# Shaping a nanobody against a galectin-4-like protein

The starting design is a nanobody (VHH) that lays its CDR3 loop across strands and loops of the target, a galectin-4-like protein from *Dendropsophus ebraccatus*.

Target: MMAKNHKSDQQEKTSPEAAMTLYASKGPYEAIFAANFGVYQSVTIIGHIPEDSNGLTVNLIKSKTCEIYHHLRIRLDENRTVRNSYLNGSWGIENWDTPVTGFERGKDFMMEIKNEGAGVSVYGNGIFSFSFNHRKPFNEIDTVQLSGDCKFYSLQF

Starting design: EVQLVESGGGLVQTGGSLRLSCTASGSISSIYEMGWYRQVPGTQYELVAGITNGGQIKYEDSVKGRFTISRDNAKNTLYLQMNSLKPEDTGMYYCAGRLSPRDDTSWGQGTQVTVSS

Predicted complex (target, then binder):
């Protein structure tokens, strides 16, 4: 019964802080989630990848501990996506895929990072790019960080 | 900035072997990941093999069982042993390294490998 009240408030969100206009620069940018990063919630990032870009990074973190639950990196110079974690003072086992899908030099991008429950799925311009499993509880993730060789226009969550 | 220099490329017949070497200006024991990439002109770079300072090793499927990546921290050298070479292995081979999981990748100048039929 009490859970319905929070869902109703979140679905009627009109706050301008749920979407951030960025200044077309490579950052770094950081934003705190307005609500929990729950199952089926998404982070959407809009920007542009220059012709000479080496790629971009998105970190999903627990800000209190500075732990990186998801280190998501598009490495265009390597033609790879790489994913890792920085937990308990150390990097974990790196996952990677090749080739890069959904992200291209010289083009605008809309990056979606969707919580699927077991992990995140990442899309570029609606095209599935890669996934990464949660290594710690996703309800502890409270912050998204953006950086890289691209121009960031907006962050929506 | 890490400088990387490759050597050991050349012309070899199908079924032959080559050993590529890569030296670094700094200690390779402090580099998080080093690896070998290749490119046939007009194509994208392809990861051939990678090795982390923690010993995690990666191979592209088409080279598994034929190529072996290794490093010798005492000689500060990364190796790629290439056996049972095929014409499809022809390309420019690059040594690459990144100092940490979040750092950008440094690239060598490349060494040509040509496998003749």
């Amino acid at each position: 019964m009490m859970a319905k009240n929070h869902k109703s408030d979140q679905q009627e969100k009109t706050s301008p802080e749920a979407a951030m206009t960025l200044y077309a620069s490579k950052g770094p940018y950081e934003a705190i989630f307005a609500a929990n990063f729950g199952v089926y919630q998404s982070v959407t990032i809009i920007g542009h990848i220059p012709e000479d870009s080496n790629g971009l990074t998105v970190n999903l973190i627990k800000s209190k501990t500075c732990e990186i639950y998801h280190h998501l990196r598009i490495r265009l110079d390597e033609n790879r996506t790489v994913r890792n974690s920085y937990l308990n003072g150390s990097w974990g086992i790196e996952n990677w895929d090749t080739p890069v899908t959904g992200f291209e030099r010289g083009k605008d991008f809309m990056m979606e990072i969707k919580n699927e429950g077991a992990g995140v799925s990442v899309y570029g311009n609606g095209i599935f790019s890669f996934s990464f499993n949660h290594r710690k509880p996703f309800n502890e993730i409270d912050t998204v960080q953006l950086s890289g060789d691209c121009k960031f226009y907006s962050l929506q969550f | 900035e890490v400088q990387l220099v490759e050597s050991g490329g050349g012309l070899v017949q199908t079924g032959g072997s080559l050993r590529l070497s890569c030296t670094a200006s700094g200690s390779i024991s402090s580099i998080y990941e080093m690896g070998w990439y290749r490119q046939v002109p007009g194509t994208q770079y392809e990861l051939v093999a990678g090795i982390t300072n923690g010993g995690q090793i990666k191979y592209e499927d088409s080279v598994k069982g034929r190529f072996t990546i290794s490093r010798d921290n005492a000689k500060n050298t990364l190796y790629l042993q290439m056996n049972s070479l095929k014409p499809e292995d022809t390309g420019m081979y690059y040594c690459a390294g990144r100092l940490s999981p979040r750092d950008d990748t440094s690239w060598g100048q490349g060494t040509q490998v040509t496998v003749s039929s």

Structures and changes in binding alike come from a computational model, not from measurement. Numbering is sequential along each chain and follows no antibody scheme.

The CDR3 backbone from P101 to D103 hydrogen-bonds to target H71, R73 and R75, while binder P101 and R102 rest against target W91. Binder E33 and D104 form salt bridges with target R80 and R73 respectively, and binder K58 and R98 both pair with target E94. The framework also takes part: its L47 meets target W96, and its W107 meets target D77 and E78.

## 1. K58Y+R102K+D103E

K58Y+R102K+D103E is predicted to be advantageous over the start and becomes the best design so far. In CDR2, tyrosine keeps the lysine's contact with target W96, giving up the salt bridge to target E94 but removing a positive charge near target R80. That trade may explain the gain, although no replacement is isolated. The CDR3 replacements preserve their charges and contacts. Elsewhere, hydrogen bonds from binder Y32 to target N84 and binder P101 to target H71 disappear.

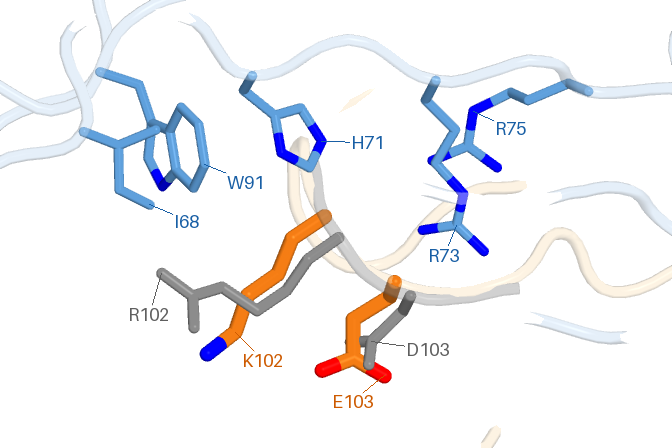
R102K and D103E near target H71, R73, R75 and W91, with old side chains gray, new ones orange and target residues blue. Each close-up shows one of several predicted models, with close polar atoms joined by dashes; only those that persist from model to model count as bonds in the text.

## 2. Y32L+P101L+D104T

The prediction for Y32L+P101L+D104T is that it is severely damaging. Beforehand, Y32 in CDR1 only grazes the target, whereas binder P101 lies against target W91 and binder D104 pairs with target R73. The variant cannot be placed reliably, so its contacts are unknown. Losing both proline's rigidity and aspartate's charge plausibly unsettles CDR3.

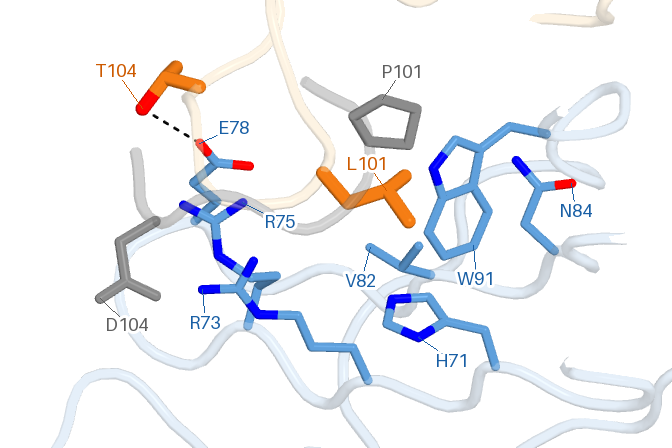
P101L and D104T beside target R73, R75 and W91.

## 3. Y32F+E103L+T105N

Y32F+E103L+T105N is predicted to be highly damaging, and no dependable binding arrangement emerges. In the best design so far, T105 hydrogen-bonds to target R75 and E78, a geometry asparagine may not reproduce. E103L also removes a negative charge near target R75, and Y32F removes a hydroxyl. Their effects cannot be separated.

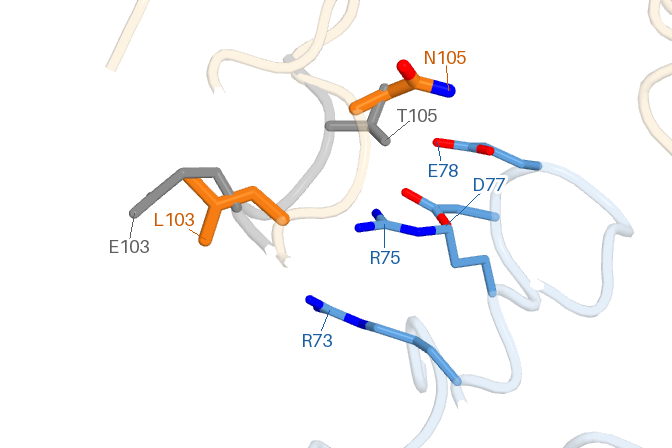
T105N and E103L, overlaid on the earlier design's pose, near target R73, R75, D77 and E78.

## 4. E33V+P101V

Introducing two valines, E33V+P101V, is predicted to be strongly damaging. Valine cannot supply the salt bridge from CDR1 residue E33 to target R80, nor constrain the backbone beside target W91 as proline does. Either loss might explain why the binder's placement becomes uncertain.

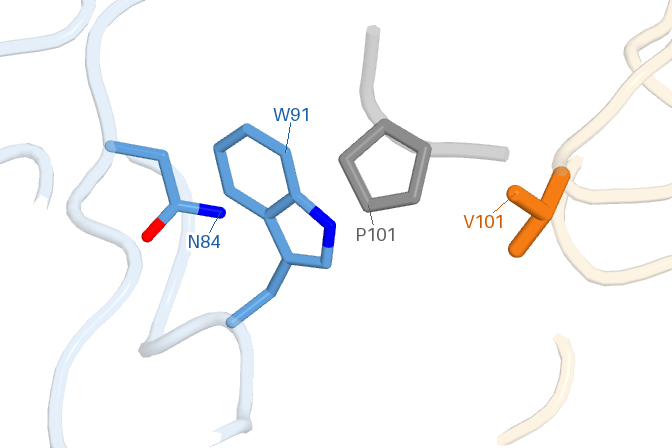
P101V, superimposed on the earlier design's pose, with target N84 and W91.

## 5. E33Q+Y58Q

E33Q+Y58Q is likewise predicted to be very damaging, leaving no trustworthy pose. Glutamine roughly keeps glutamate's shape but lacks the charge that pairs with target R80. However, the binder also loses its aromatic ring against target W96, so charge alone cannot be blamed.

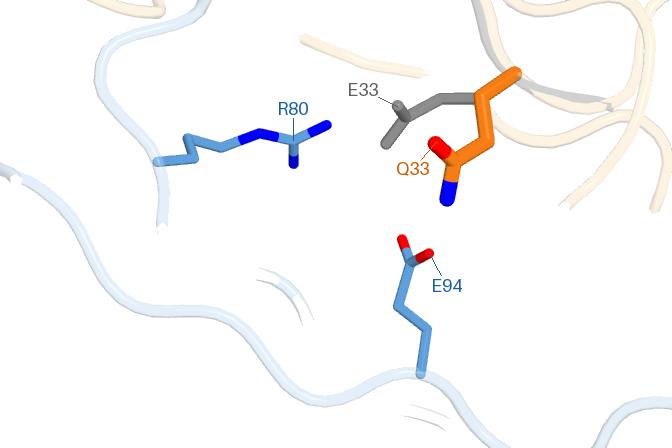
E33Q, laid onto the earlier design's pose, near target R80 and E94.

## 6. K102I

On its own, K102I is predicted to be advantageous, and it is carried forward. This CDR3 position keeps its backbone hydrogen bond to target R73 and its packing against target W91, while binder Y32 gains a hydrogen bond to target E94. Isoleucine's compact, branched shape may suit the tryptophan surface, and shedding a positive charge near the target's arginines may also help.

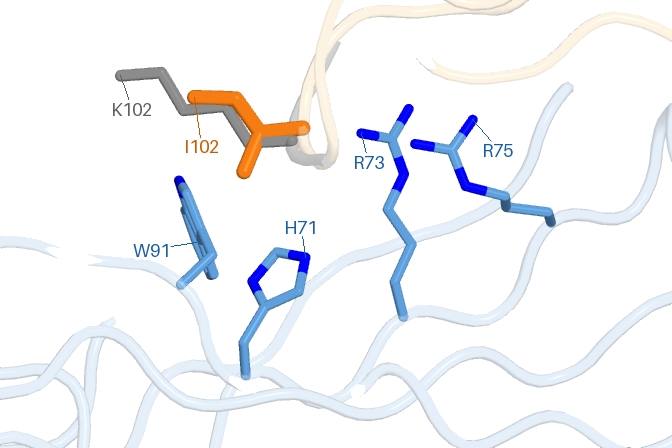
K102I among target H71, R73, R75 and W91.

## 7. I102L+T105S

The pair I102L+T105S is predicted to be severely damaging, conservative as both replacements are. Leucine keeps isoleucine's contacts. Serine still hydrogen-bonds to target E78 but loses threonine's packing there and its bond to target R75. Among other shifts, binder R98 loses a salt bridge with target E78, and binder D104 approaches the like-charged target D149. New hydrogen bonds also form, so the contacts do not fully explain so large a decline.

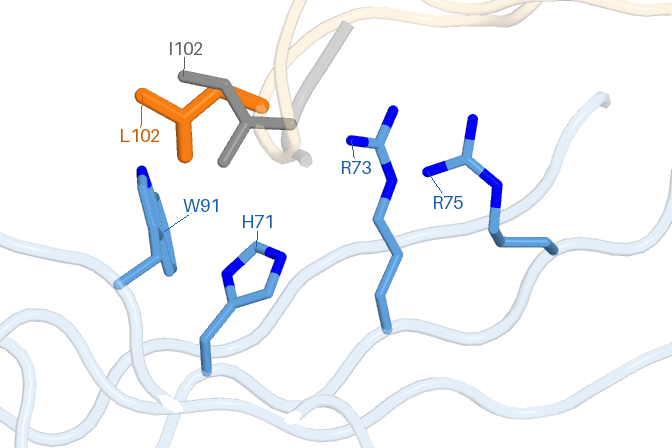
I102L with target H71, R73, R75 and W91.

## 8. E33R+R98H+T105I

Together, E33R+R98H+T105I are predicted to be highly damaging, and the model finds no convincing placement. E33R puts a positive charge where the binder paired with target R80. R98H removes the arginine that bridged to target E78 and E94, and T105I removes a hydrogen-bonding hydroxyl. Each could disrupt this polar network.

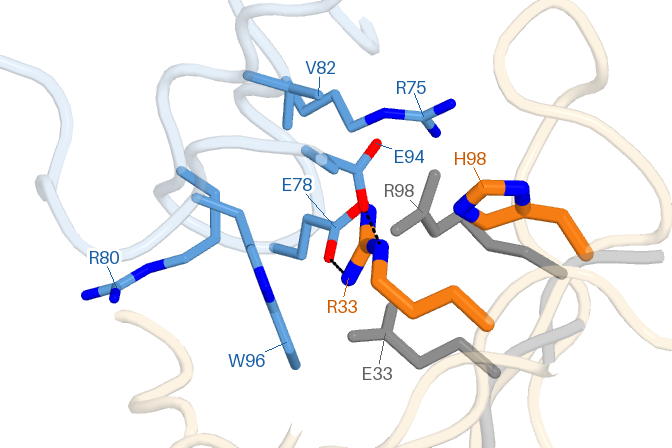
E33R and R98H near target R75, E78, R80 and E94.

## 9. G54D+T105S

G54D+T105S is predicted to be advantageous, and both replacements join the best design so far. Binder position 54, in CDR2, has no lasting target contact before or after. Serine again keeps only the bond to target E78, and several polar contacts elsewhere lapse, while binder I102 gains packing against target H71. The contacts leave the gain largely unexplained. Serine's presence here shifts suspicion in variant 7 toward I102L, unless G54D is offsetting a cost of T105S.

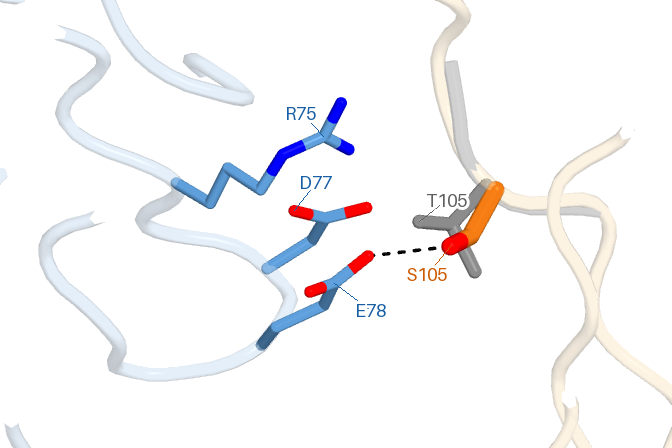
T105S beside target R75, D77 and E78.

## 10. E103I

The single replacement E103I is predicted to be damaging. The backbone hydrogen bond to target R75 survives, and binder D104 even gains a bond to target N54. The cost probably lies in the side chain: an acid complements the nearby arginine without needing a direct salt bridge, and isoleucine cannot.

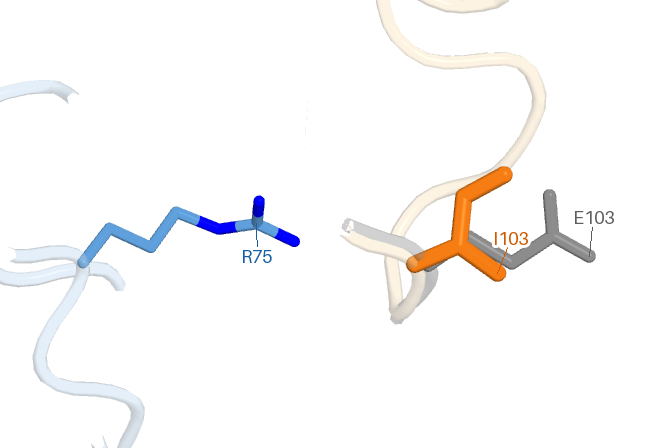
E103I next to target R75.

## 11. P101W+D104Q

For P101W+D104Q, the predicted effect is strongly damaging, with the bound arrangement unresolved. Tryptophan may be too bulky for proline's place against target W91, while neutral glutamine cannot retain the salt bridge to target R73.

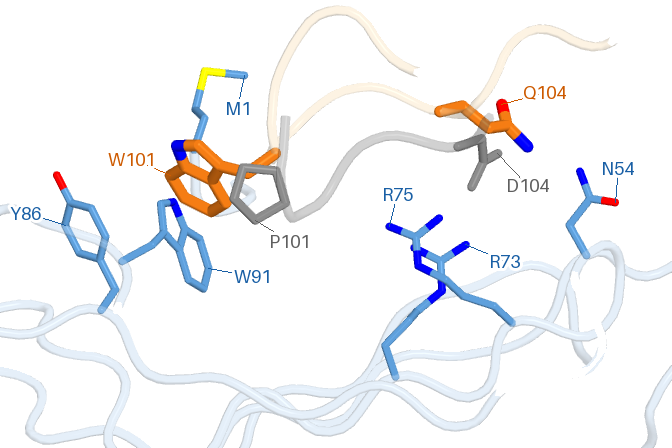
P101W and D104Q, overlaid on the earlier design's pose, near target N54, R73, R75 and W91.

## 12. P101W+E103D

P101W+E103D is also predicted to be very damaging and yields no reliable pose. Here binder D104 remains, and position 103 merely returns to its original acid. This points toward the loss of proline against target W91, though the shorter acid may contribute.

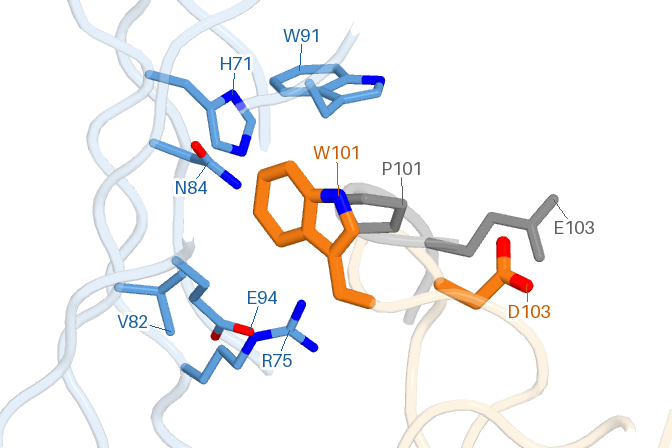
P101W and E103D among target H71, R75, N84 and W91.

## 13. Y32F+E33Y+E103D

The combination Y32F+E33Y+E103D is predicted to be severely damaging. Binder F32 now lies against target E94 and binder Y33 against target W96, while binder D103 keeps the backbone bond to target R75. The salt bridge to target R80 is gone, which suggests that extra aromatic packing is a poor substitute for it.

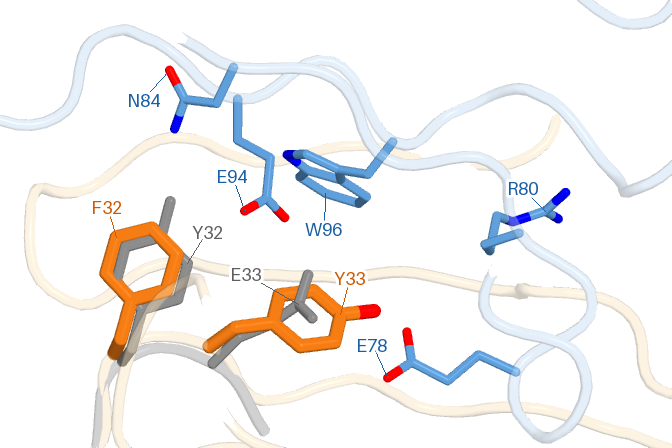
E33Y and Y32F near target R80, N84, E94 and W96.

## 14. Y58H

Y58H is predicted to be tolerated, leaving binding essentially unchanged, and the best design so far retains tyrosine. Histidine rests against target W96 as tyrosine does, and binder L47 gains contact with target R80. Either flat ring appears adequate here.

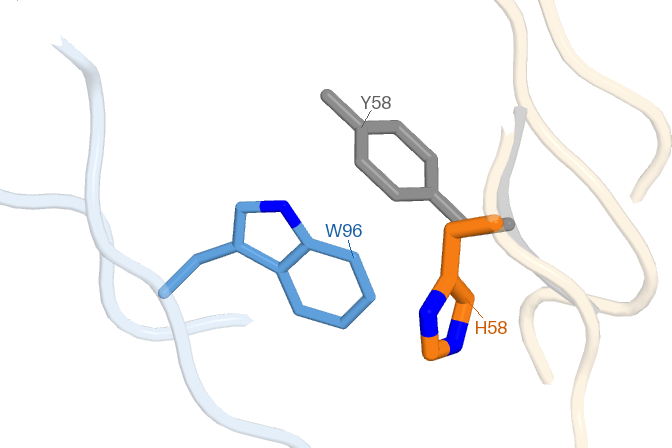
Y58H against target W96.

## 15. G55D+Y58K+I102L

G55D+Y58K+I102L is predicted to be highly damaging. Binder position 55 makes no persistent contact as either residue. Lysine still touches target W96 but exchanges a ring for a positive charge. Leucine retains the contacts with target R73 and W91 yet loses isoleucine's packing against target H71. Both variants containing I102L fare badly, hinting that branching matters, although neither isolates it.

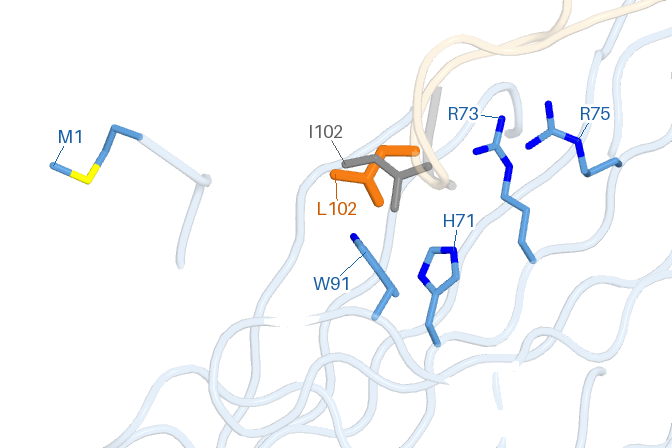
I102L beside target H71, R73, R75 and W91.

## What the predictions favor

The best design overall is variant 9, which differs from the start by G54D+K58Y+R102I+D103E+T105S. Its predicted advantage over the start is large, and its interface is modelled with confidence.

Final design: EVQLVESGGGLVQTGGSLRLSCTASGSISSIYEMGWYRQVPGTQYELVAGITNDGQIYYEDSVKGRFTISRDNAKNTLYLQMNSLKPEDTGMYYCAGRLSPIEDSSWGQGTQVTVSS

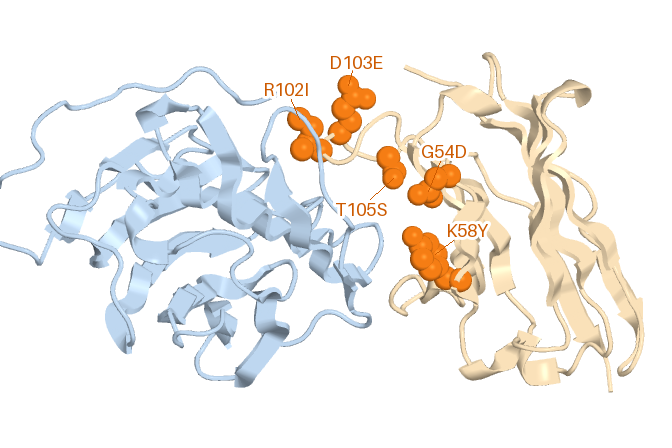
The whole final complex, with the target pale blue, the binder pale orange and side chains that differ from the start as orange spheres.

The predictions favor a CDR3 whose backbone hydrogen-bonds to target R73 and R75 while nonpolar side chains cover target W91 and H71. That means proline at binder position 101 and isoleucine at 102, followed by acids at 103 and 104 and a small hydroxyl side chain at 105 facing target E78. Single replacements support isoleucine over lysine at 102 and glutamate over isoleucine at 103; the other CDR3 preferences are inferred from combinations.

Around this segment, the favored binder pairs its E33 with target R80 and its R98 with target E94, and offers target W96 a tyrosine or histidine ring at 58. Framework residues Y37, Q44, Y45, L47 and W107 complete the interface, though none is varied.

The predictions argue against replacing binder P101, removing the negative charges at 33, 103 or 104, or assuming that leucine can stand in for isoleucine at 102.